Scientist: The target is the ATP synthase F subunit from Arthrobacter: MSSADVNEAETGSGPGGGTGGAGTDRGTGSNGTGTVAALGEPALLQGYRLAGAVLFPASSETEIRAAWSTLPDTVAAVVLTPAAAEVLAGDLADPSAPLTVVLPR

The starting binder is an antibody Fv: VH: QVQLQQSGPRLVRPSQTLSLTCAISGDSITNSSVHWSWIRQSPSRGLEWLGRTFVRNQQLNDYAVSVKSRITVNPDTSRNQFTLQLNSVTPEDTALYYCARFVLSDDEFGFDYWGQGTLVTVSS VL: QSALTQPASVSGSPGQSITISCTGTSSDSSLIEFVTWYQQHPDKAPKVLLYYGDKRPSGVSSRFSGSKSGNTASLTISGLQAEDQADYHCSSFPRGRPGVFGGGTKLTVL

Predicted starting complex, target first:
């Protein structure tokens, strides 16, 4: 469930705004495990590994779309870099999409 | 360079568990750019993706709906291998089983390395 | 629900061009967004022929090309050769779901 329930203790170099309190469901039971993915440019996502997110590094538009399309069903929420969110804007509107949070610019 | 070597029994009785192992050389099961899958093939169904494992800072799995209630894919990072367990098999599970690596990048998208295949017969 | 449909067989003579289709359902446009084509010779594992619909890996002949129109991805083989006789599979990884393969197409070179 998630939201972008990215809420672990911060690192000294981690993102300052990546921990949202969002908590909503998705339409599938298999995605209620609480797993959080972080998708986008790896340099922007470094701190989220320590918070327990599973990283899906992707920098180009093609890599971002492909990574999104292959996300496991067990992912309840996705933290996106701003570039990844721009690429995926149409996909984020889909009601069946996982919950997302976009990192600040 | 990357090789996937399969092992496991070729004959399984109905209601038993089918268990196969895929050993990886030339890559690491924890490679963050790939996913590790089991796929089977039969004349009546063609290629059928069964499930995958992602092994990074934690393990994630997902499975095809058709087998989700009976399947487990387990990585073993210390041996650089992963296993398929398919419970409660029936003759409909008779197939050629492959393990495969799925790669995703600008320059690759798909199952680029496959094991040699294991023909499993489910019969009483 | 979602499936990729391929013709069961196609045939052609050496030197001709043939096309193999891979059609998704109209209710799920993501099925054909990231199509990968595989070639499989008898008793061998499939190998990637095209990825992202129309990209060729190193070592794949330019006689193999891909295209998409509407809800159909297509593989075209020009200058057909005897060694092209094989099974051809399309696949995709639709958003948030397990990978999907088409039913496969047996190509016979006459």
């Amino acid at each position: 469930m998630s939201s972008a329930d990215v809420n672990e203790a911060e690192t000294g170099s981690g993102p300052g705004g990546g921990t949202g309190g969002a908590g909503t469901d998705r339409g599938t039971g298999s995605n209620g495990t609480g797993t959080v993915a972080a998708l986008g440019e790896p340099a922007l996502l470094q701190g989220y590994r320590l918070a327990g997110a599973v990283l899906f590094p992707a920098s180009s538009e093609t890599e971002i779309r492909a990574a999104w399309s292959t996300l496991p069903d067990t992912v309840a929420a996705v933290v996106l870099t701003p570039a990844a969110a721009e690429v995926l804007a149409g996909d984020l509107a889909d009601p069946s999409a996982p919950l997302t949070v976009v990192l600040p610019r | 360079q990357v090789q996937l070597q399969q092992s496991g029994p070729r004959l399984v009785r109905p209601s038993q568990t089918l268990s196969l192992t895929c050993a990886i050389s030339g890559d690491s099961i924890t490679n963050s750019s790939v996913h590790w899958s089991w796929i089977r093939q039969s004349p009546s169904r063609g290629l059928e993706w069964l499930g995958r494992t992602f092994v990074r800072n934690q393990q994630l799995n997902d499975y095809a709906v058709s087998v989700k209630s009976r399947i487990t894919v387990n990585p073993d990072t210390s041996r650089n291998q992963f296993t398929l367990q398919l419970n409660s098999v029936t003759p409909e599970d008779t197939a050629l089983y492959y393990c495969a690596r799925f790669v995703l990048s600008d320059d690759e998208f798909g199952f680029d390395y496959w094991g040699q295949g294991t023909l499993v017969t489910v019969s009483s | 629900q979602s499936a990729l449909t391929q013709p069961a067989s196609v045939s052609g003579s050496p030197g001709q061009s043939i096309t193999i289709s891979c059609t998704g359902t109209s209710s799920d446009s993501s099925l054909i967004e990231f199509v990968t084509w595989y070639q499989q010779h008898p008793d061998k594992a499939p190998k990637v022929l095209l990825y992202y619909g129309d990209k060729r890996p190193s070592g794949v002949s330019s006689r193999f090309s891909g295209s998409k129109s509407g809800n159909t991805a297509s593989l075209t083989i020009s200058g057909l050769q005897a060694e092209d006789q094989a099974d051809y599979h399309c696949s995709s990884f639709p958003r948030g779901r397990p990978g999907v393969f088409g039913g496969g197409t047996k190509l016979t070179v006459l």

Where do they meet?

Colleague: VH CDR3 and the VL loops lie against the target helix spanning Thr62 to Thr70. VH CDR2 covers the strand around target Val54 and Phe56, along with Pro72 in a neighboring loop. Numbering is sequential along each chain, and binder residues are marked VH or VL, so unmarked ones are the target's. All structures and outcomes here are computed rather than measured, and real binding may differ.

Scientist: What does VH Asn57Gly do?

Colleague: Predicted binding is about the same, so the start remains the working design. This CDR2 asparagine rests against Arg49 and hydrogen-bonds to the Ala53 backbone, whereas glycine only grazes Arg49 in a shifted pose. Those contacts seem to add little.

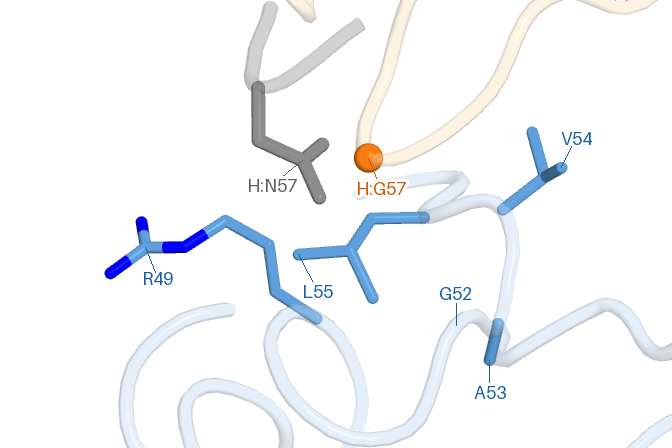
VH Asn57Gly near target Arg49 and Ala53, with the old side chain gray, the new residue orange and target residues blue. These views use one predicted model apiece and draw its polar contacts as dashes; only those that persist from model to model count as bonds in the text.

Scientist: And VH Leu104Val, in CDR3?

Colleague: That design is predicted to bind more tightly and becomes the working design. Leucine touches Ala66, Ala67 and Thr70, while valine keeps just the alanines. The binder shifts, bringing VH Ser32 against target Pro57. Alanines make a flat helix face, and a shorter hydrophobic side chain may let the binder settle onto it more easily.

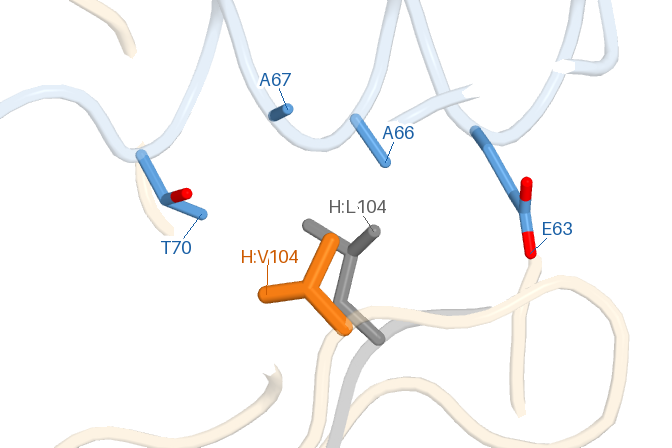
VH Leu104Val beside target Ala66, Ala67 and Thr70.

Scientist: What about VH Asn57Gly on this background?

Colleague: The calculation is again indifferent, and the edit is left out. Here asparagine touches Arg49 and hydrogen-bonds to its backbone, while glycine has no lasting contact. Added loop flexibility might offset that loss.

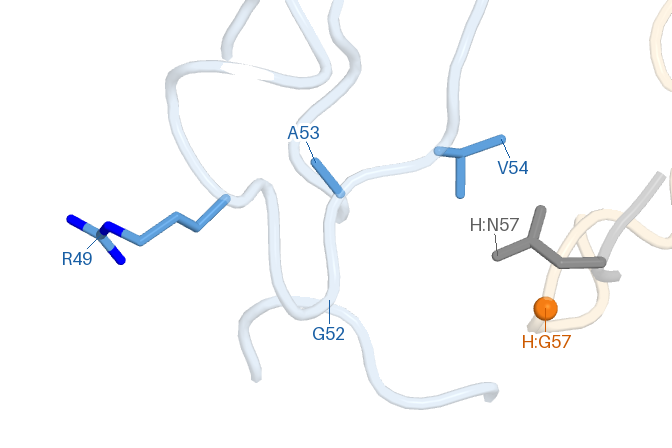
VH Asn57Gly with target Arg49, Gly52, Ala53 and Val54.

Scientist: How does VH Phe109Tyr fare?

Colleague: It leaves predicted stability essentially unchanged, so phenylalanine stays. Either ring lies on Ala66 and Thr70 from CDR3, and the added hydroxyl finds no new partner on the target.

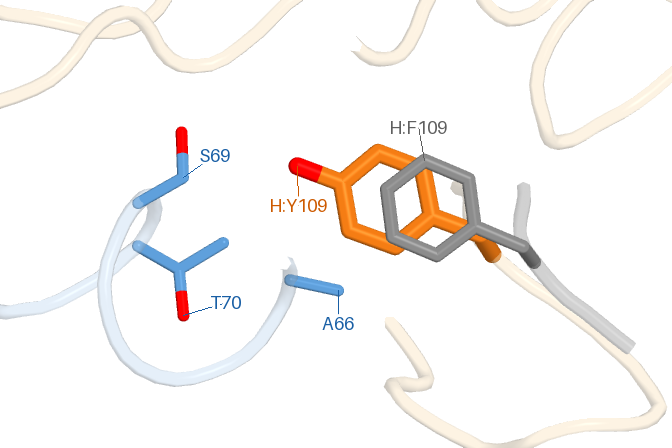
VH Phe109Tyr beside target Ala66, Ser69 and Thr70.

Scientist: What happens with VH Phe54Arg/Gln58Gly?

Colleague: The pair is strongly disfavored by the calculation and is dropped. In the working design, VH Phe54 sits against Phe56 and Pro72, while VH Gln58 touches Val54 and hydrogen-bonds to the Gly52 backbone. The variant cannot be placed reliably. A charge on that nonpolar patch could be costly, as could losing the glutamine, but their effects cannot be separated.

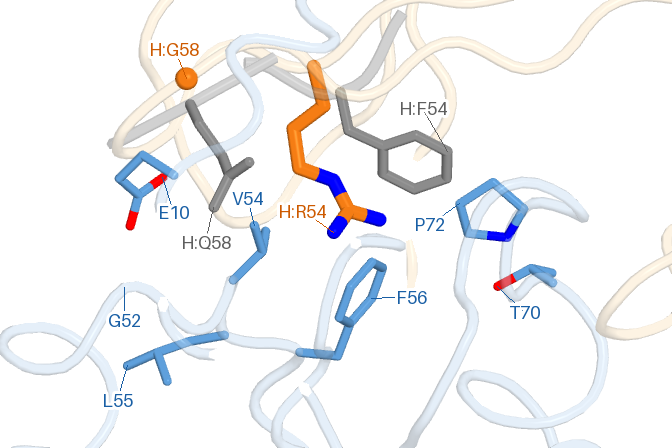
VH Phe54Arg/Gln58Gly laid onto the earlier design's pose, near target Gly52, Val54, Phe56 and Pro72.

Scientist: And VL Pro57Ala?

Colleague: It is predicted to stabilize the complex and is carried forward. Neither residue at this CDR2 position makes steady contact with the target. The pose moves and VH Val104 loses Ala67, which does not explain the gain. Relaxing proline's backbone constraint may help indirectly.

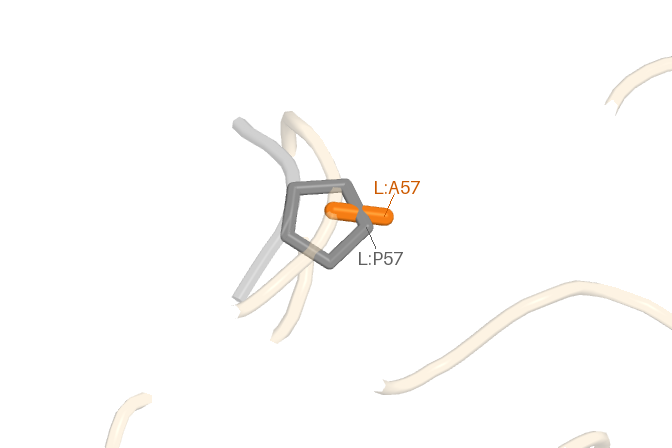
VL Pro57Ala, with the old binder laid onto the new pose and no target residue close enough to draw.

Scientist: What about VL Asp54Ser, in the same loop?

Colleague: Modelled binding hardly changes, and aspartate stays. The pose shifts, but neither side chain engages the target, so this charge appears to matter little.

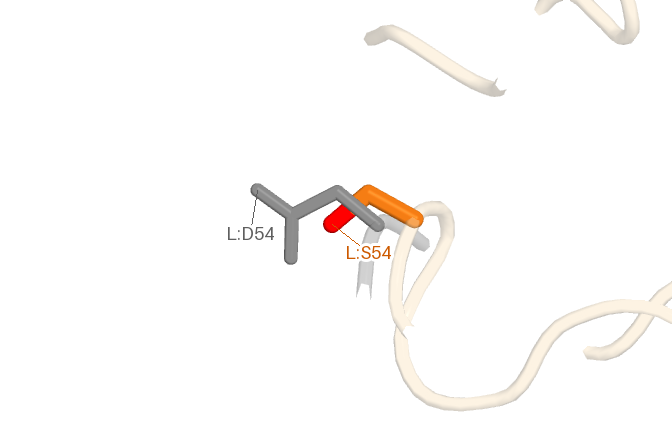
VL Asp54Ser, with no target residue within drawing range.

Scientist: How about VH Val55Leu/Asn57Gly?

Colleague: Tighter binding is predicted, making this the working design. VH Asn57 gives up its contacts with Arg49 and Ala53, and VH position 55 has no steady contact before or after. As the binder shifts, VH His35 meets Thr70, VH Arg56 reaches Phe56, and VH Asp62 hydrogen-bonds to the Asp73 backbone. Meanwhile VH Gln58 loses its bond to Gly52, VH Leu60 leaves Thr35, and VL Phe34 leaves Ser69.

A reshaped CDR2 may seat the binder better. Glycine alone is neutral on earlier backgrounds, but leucine is never tested alone, so the credit belongs to the pair.

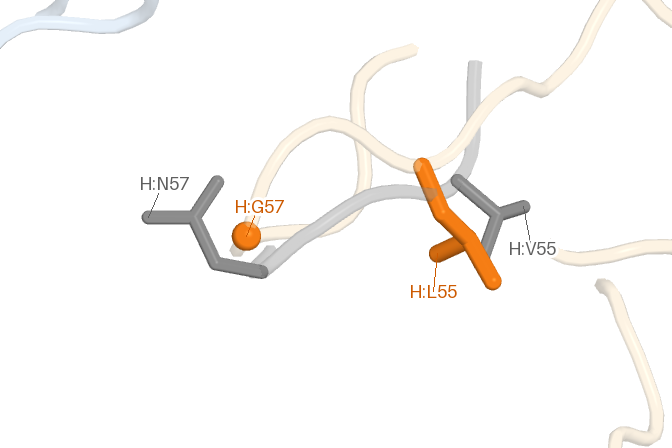
VH Val55Leu/Asn57Gly, with the old binder laid onto the new pose and no target residue near enough to show.

Scientist: What does VH Arg56Met do?

Colleague: It is neither favored nor disfavored by the calculation, so arginine remains. Methionine still lies against Val54 and Phe56 but lacks the hydrogen bond to the Leu55 backbone. Elsewhere, the VL Phe93 backbone gains a bond to Ser69. The positive charge seems dispensable.

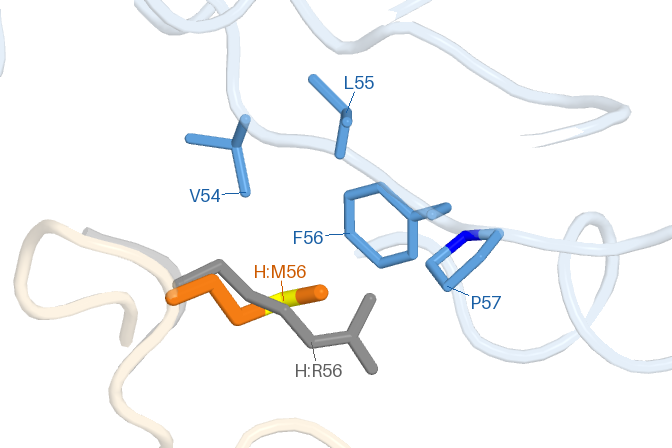
VH Arg56Met beside target Val54, Leu55 and Phe56.

Scientist: And VH Arg56Asn?

Colleague: Predicted affinity is again similar, and the edit is not kept. Asparagine preserves the Val54 contact and the Leu55 backbone bond but loses Phe56. The strand apparently accepts either broader packing or a hydrogen bond, with all three residues touching Val54.

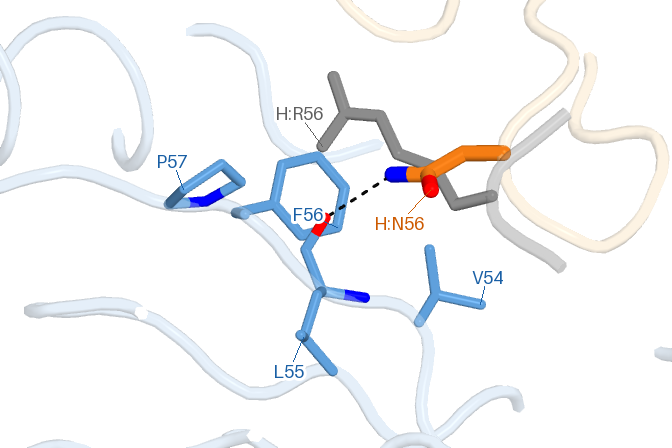
VH Arg56Asn beside target Val54, Leu55 and Phe56.

Scientist: What comes of VH Asn61Tyr?

Colleague: There is no clear change in predicted binding, so the working design stands. Asparagine only skims Pro72, Asp73 and Thr74, and tyrosine skims just Thr74. The shifted pose adds the VL Phe93 backbone bond to Ser69, but VH Arg56 loses Leu55 and Phe56, and VH Leu60 loses Pro72. The larger ring finds no real packing on the target.

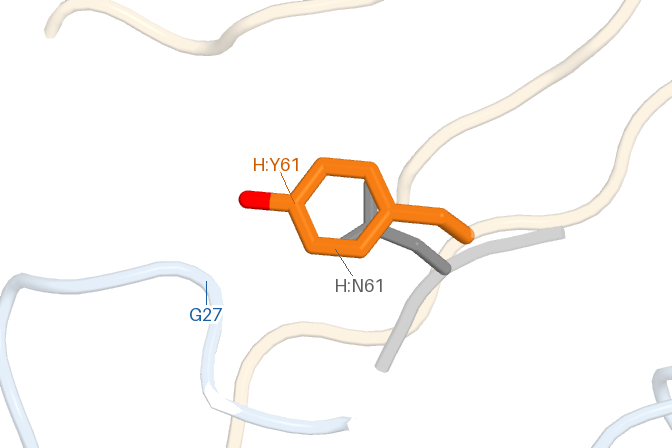
VH Asn61Tyr with target Gly27.

Scientist: How does VH Arg52His compare?

Colleague: This design is predicted to bind more weakly, and arginine is retained. Arginine hydrogen-bonds from CDR2 to the Thr70 backbone, while histidine makes no persistent contact, probably because it is too short to reach the helix end. With the shift, VL Phe34 regains Ser69, but VH Asp62 loses its bond to Asp73, and VL Arg95 loses both its backbone bond with Ser69 and its salt bridge to Asp94.

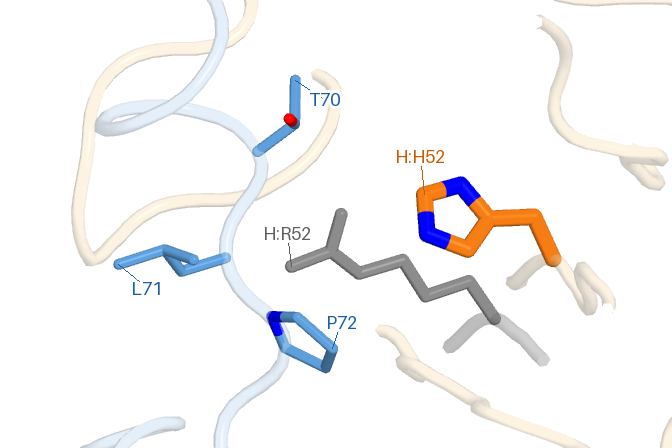
VH Arg52His near target Thr70, Leu71 and Pro72.

Scientist: And VH Leu60Ala?

Colleague: It is predicted to destabilize the complex and is set aside. Leucine spans Val54 and Pro72, whereas alanine reaches only Val54. VH His35 also leaves Thr70, VH Arg56 leaves Val54, and VL Glu33 loses its salt bridge to Arg65. New contacts with target Pro57, Gly52 and Ser69 apparently do not compensate. Since the Pro72 contact also disappears without penalty in VH Asn61Tyr, leucine's bulk may matter for supporting the wider pose.

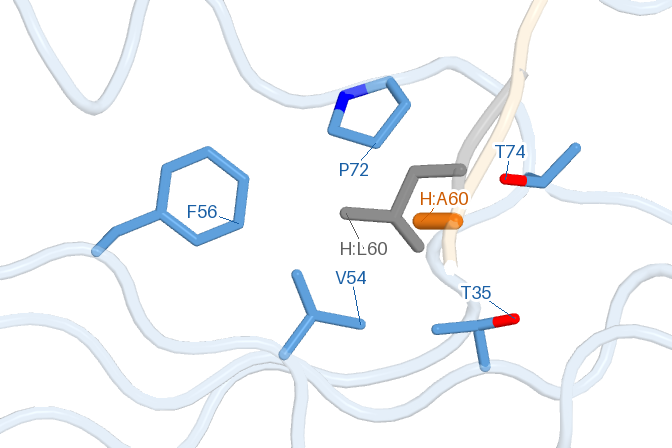
VH Leu60Ala among target Thr35, Val54, Phe56 and Pro72.

Scientist: What about VL Phe34Leu?

Colleague: Computed binding stays roughly level, and phenylalanine is kept. The CDR1 ring rests on Arg65 and Ala66, while leucine merely brushes them and Ser69. The VL Phe93 backbone bonds to Ser69 in the adjusted pose, perhaps making up for the lighter packing.

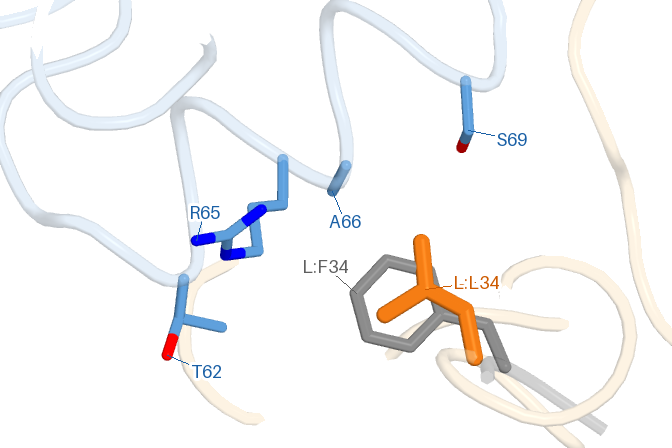
VL Phe34Leu beside target Arg65, Ala66 and Ser69.

Scientist: And VH Asp106Arg/Phe109Trp?

Colleague: The prediction is for much weaker binding, so neither edit is kept. VH Asp106 hydrogen-bonds to Ser60 and touches Glu63 despite their like charges, and VH Phe109 covers Ala66 and Thr70. Arginine might seem a better partner for Glu63, yet no dependable pose emerges. Two larger side chains may crowd CDR3 against the helix, though neither can be blamed individually.

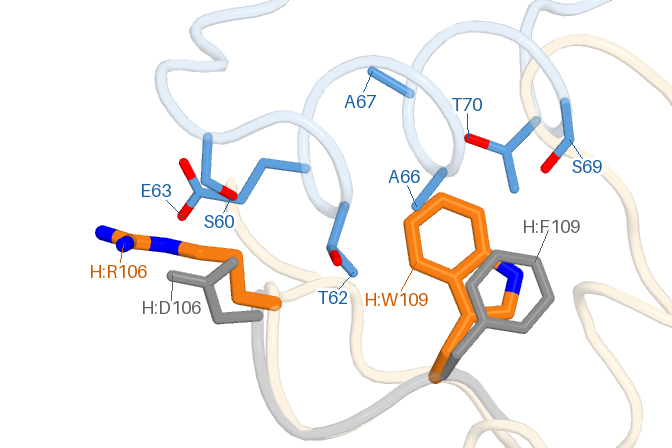
VH Asp106Arg/Phe109Trp laid onto the earlier design's pose, near target Ser60, Glu63, Ala66 and Thr70.

Scientist: Which design comes out best overall?

Colleague: The one carrying VH Val55Leu/Asn57Gly/Leu104Val and VL Pro57Ala. It is predicted to bind far more tightly than the start, with a confidently modelled interface. Its sequence is: VH: QVQLQQSGPRLVRPSQTLSLTCAISGDSITNSSVHWSWIRQSPSRGLEWLGRTFLRGQQLNDYAVSVKSRITVNPDTSRNQFTLQLNSVTPEDTALYYCARFVVSDDEFGFDYWGQGTLVTVSS VL: QSALTQPASVSGSPGQSITISCTGTSSDSSLIEFVTWYQQHPDKAPKVLLYYGDKRASGVSSRFSGSKSGNTASLTISGLQAEDQADYHCSSFPRGRPGVFGGGTKLTVL

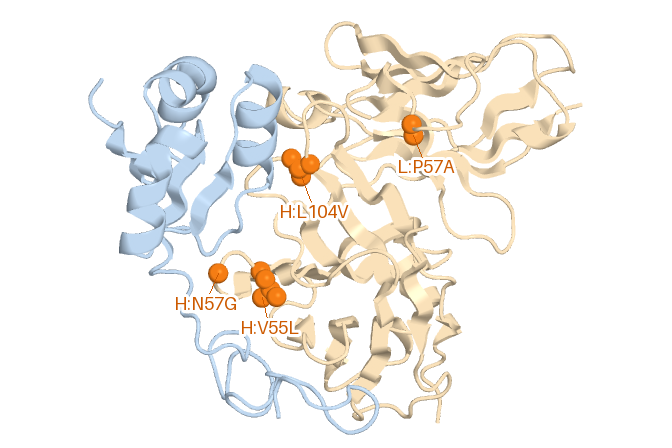
The whole final complex, with the target pale blue, the binder pale orange and side chains that differ from the start as orange spheres.

Scientist: So what does this target want from a binder?

Colleague: The predictions favor a long hydrogen-bond donor at VH 52 for the Thr70 backbone, a substantial hydrophobic side chain at VH 60 near Val54 and Pro72, and compact valine over leucine at VH 104 against Ala66. Either phenylalanine or tyrosine suits VH 109. The modelled interface also has VH Phe54 on Phe56 and Pro72, and salt bridges from VH Lys68 to Asp73, VL Glu33 to Arg65 and VL Arg95 to Asp94, although none is tested alone.

Away from direct contact, the calculation favors alanine at VL 57 and leucine with glycine at VH 55 and 57. It tolerates the alternatives tried at VH 56, VH 61, VL 34 and VL 54. It argues against shortening VH Arg52 or VH Leu60, combining a charge at VH 54 with glycine at VH 58, and placing arginine and tryptophan together at VH 106 and 109.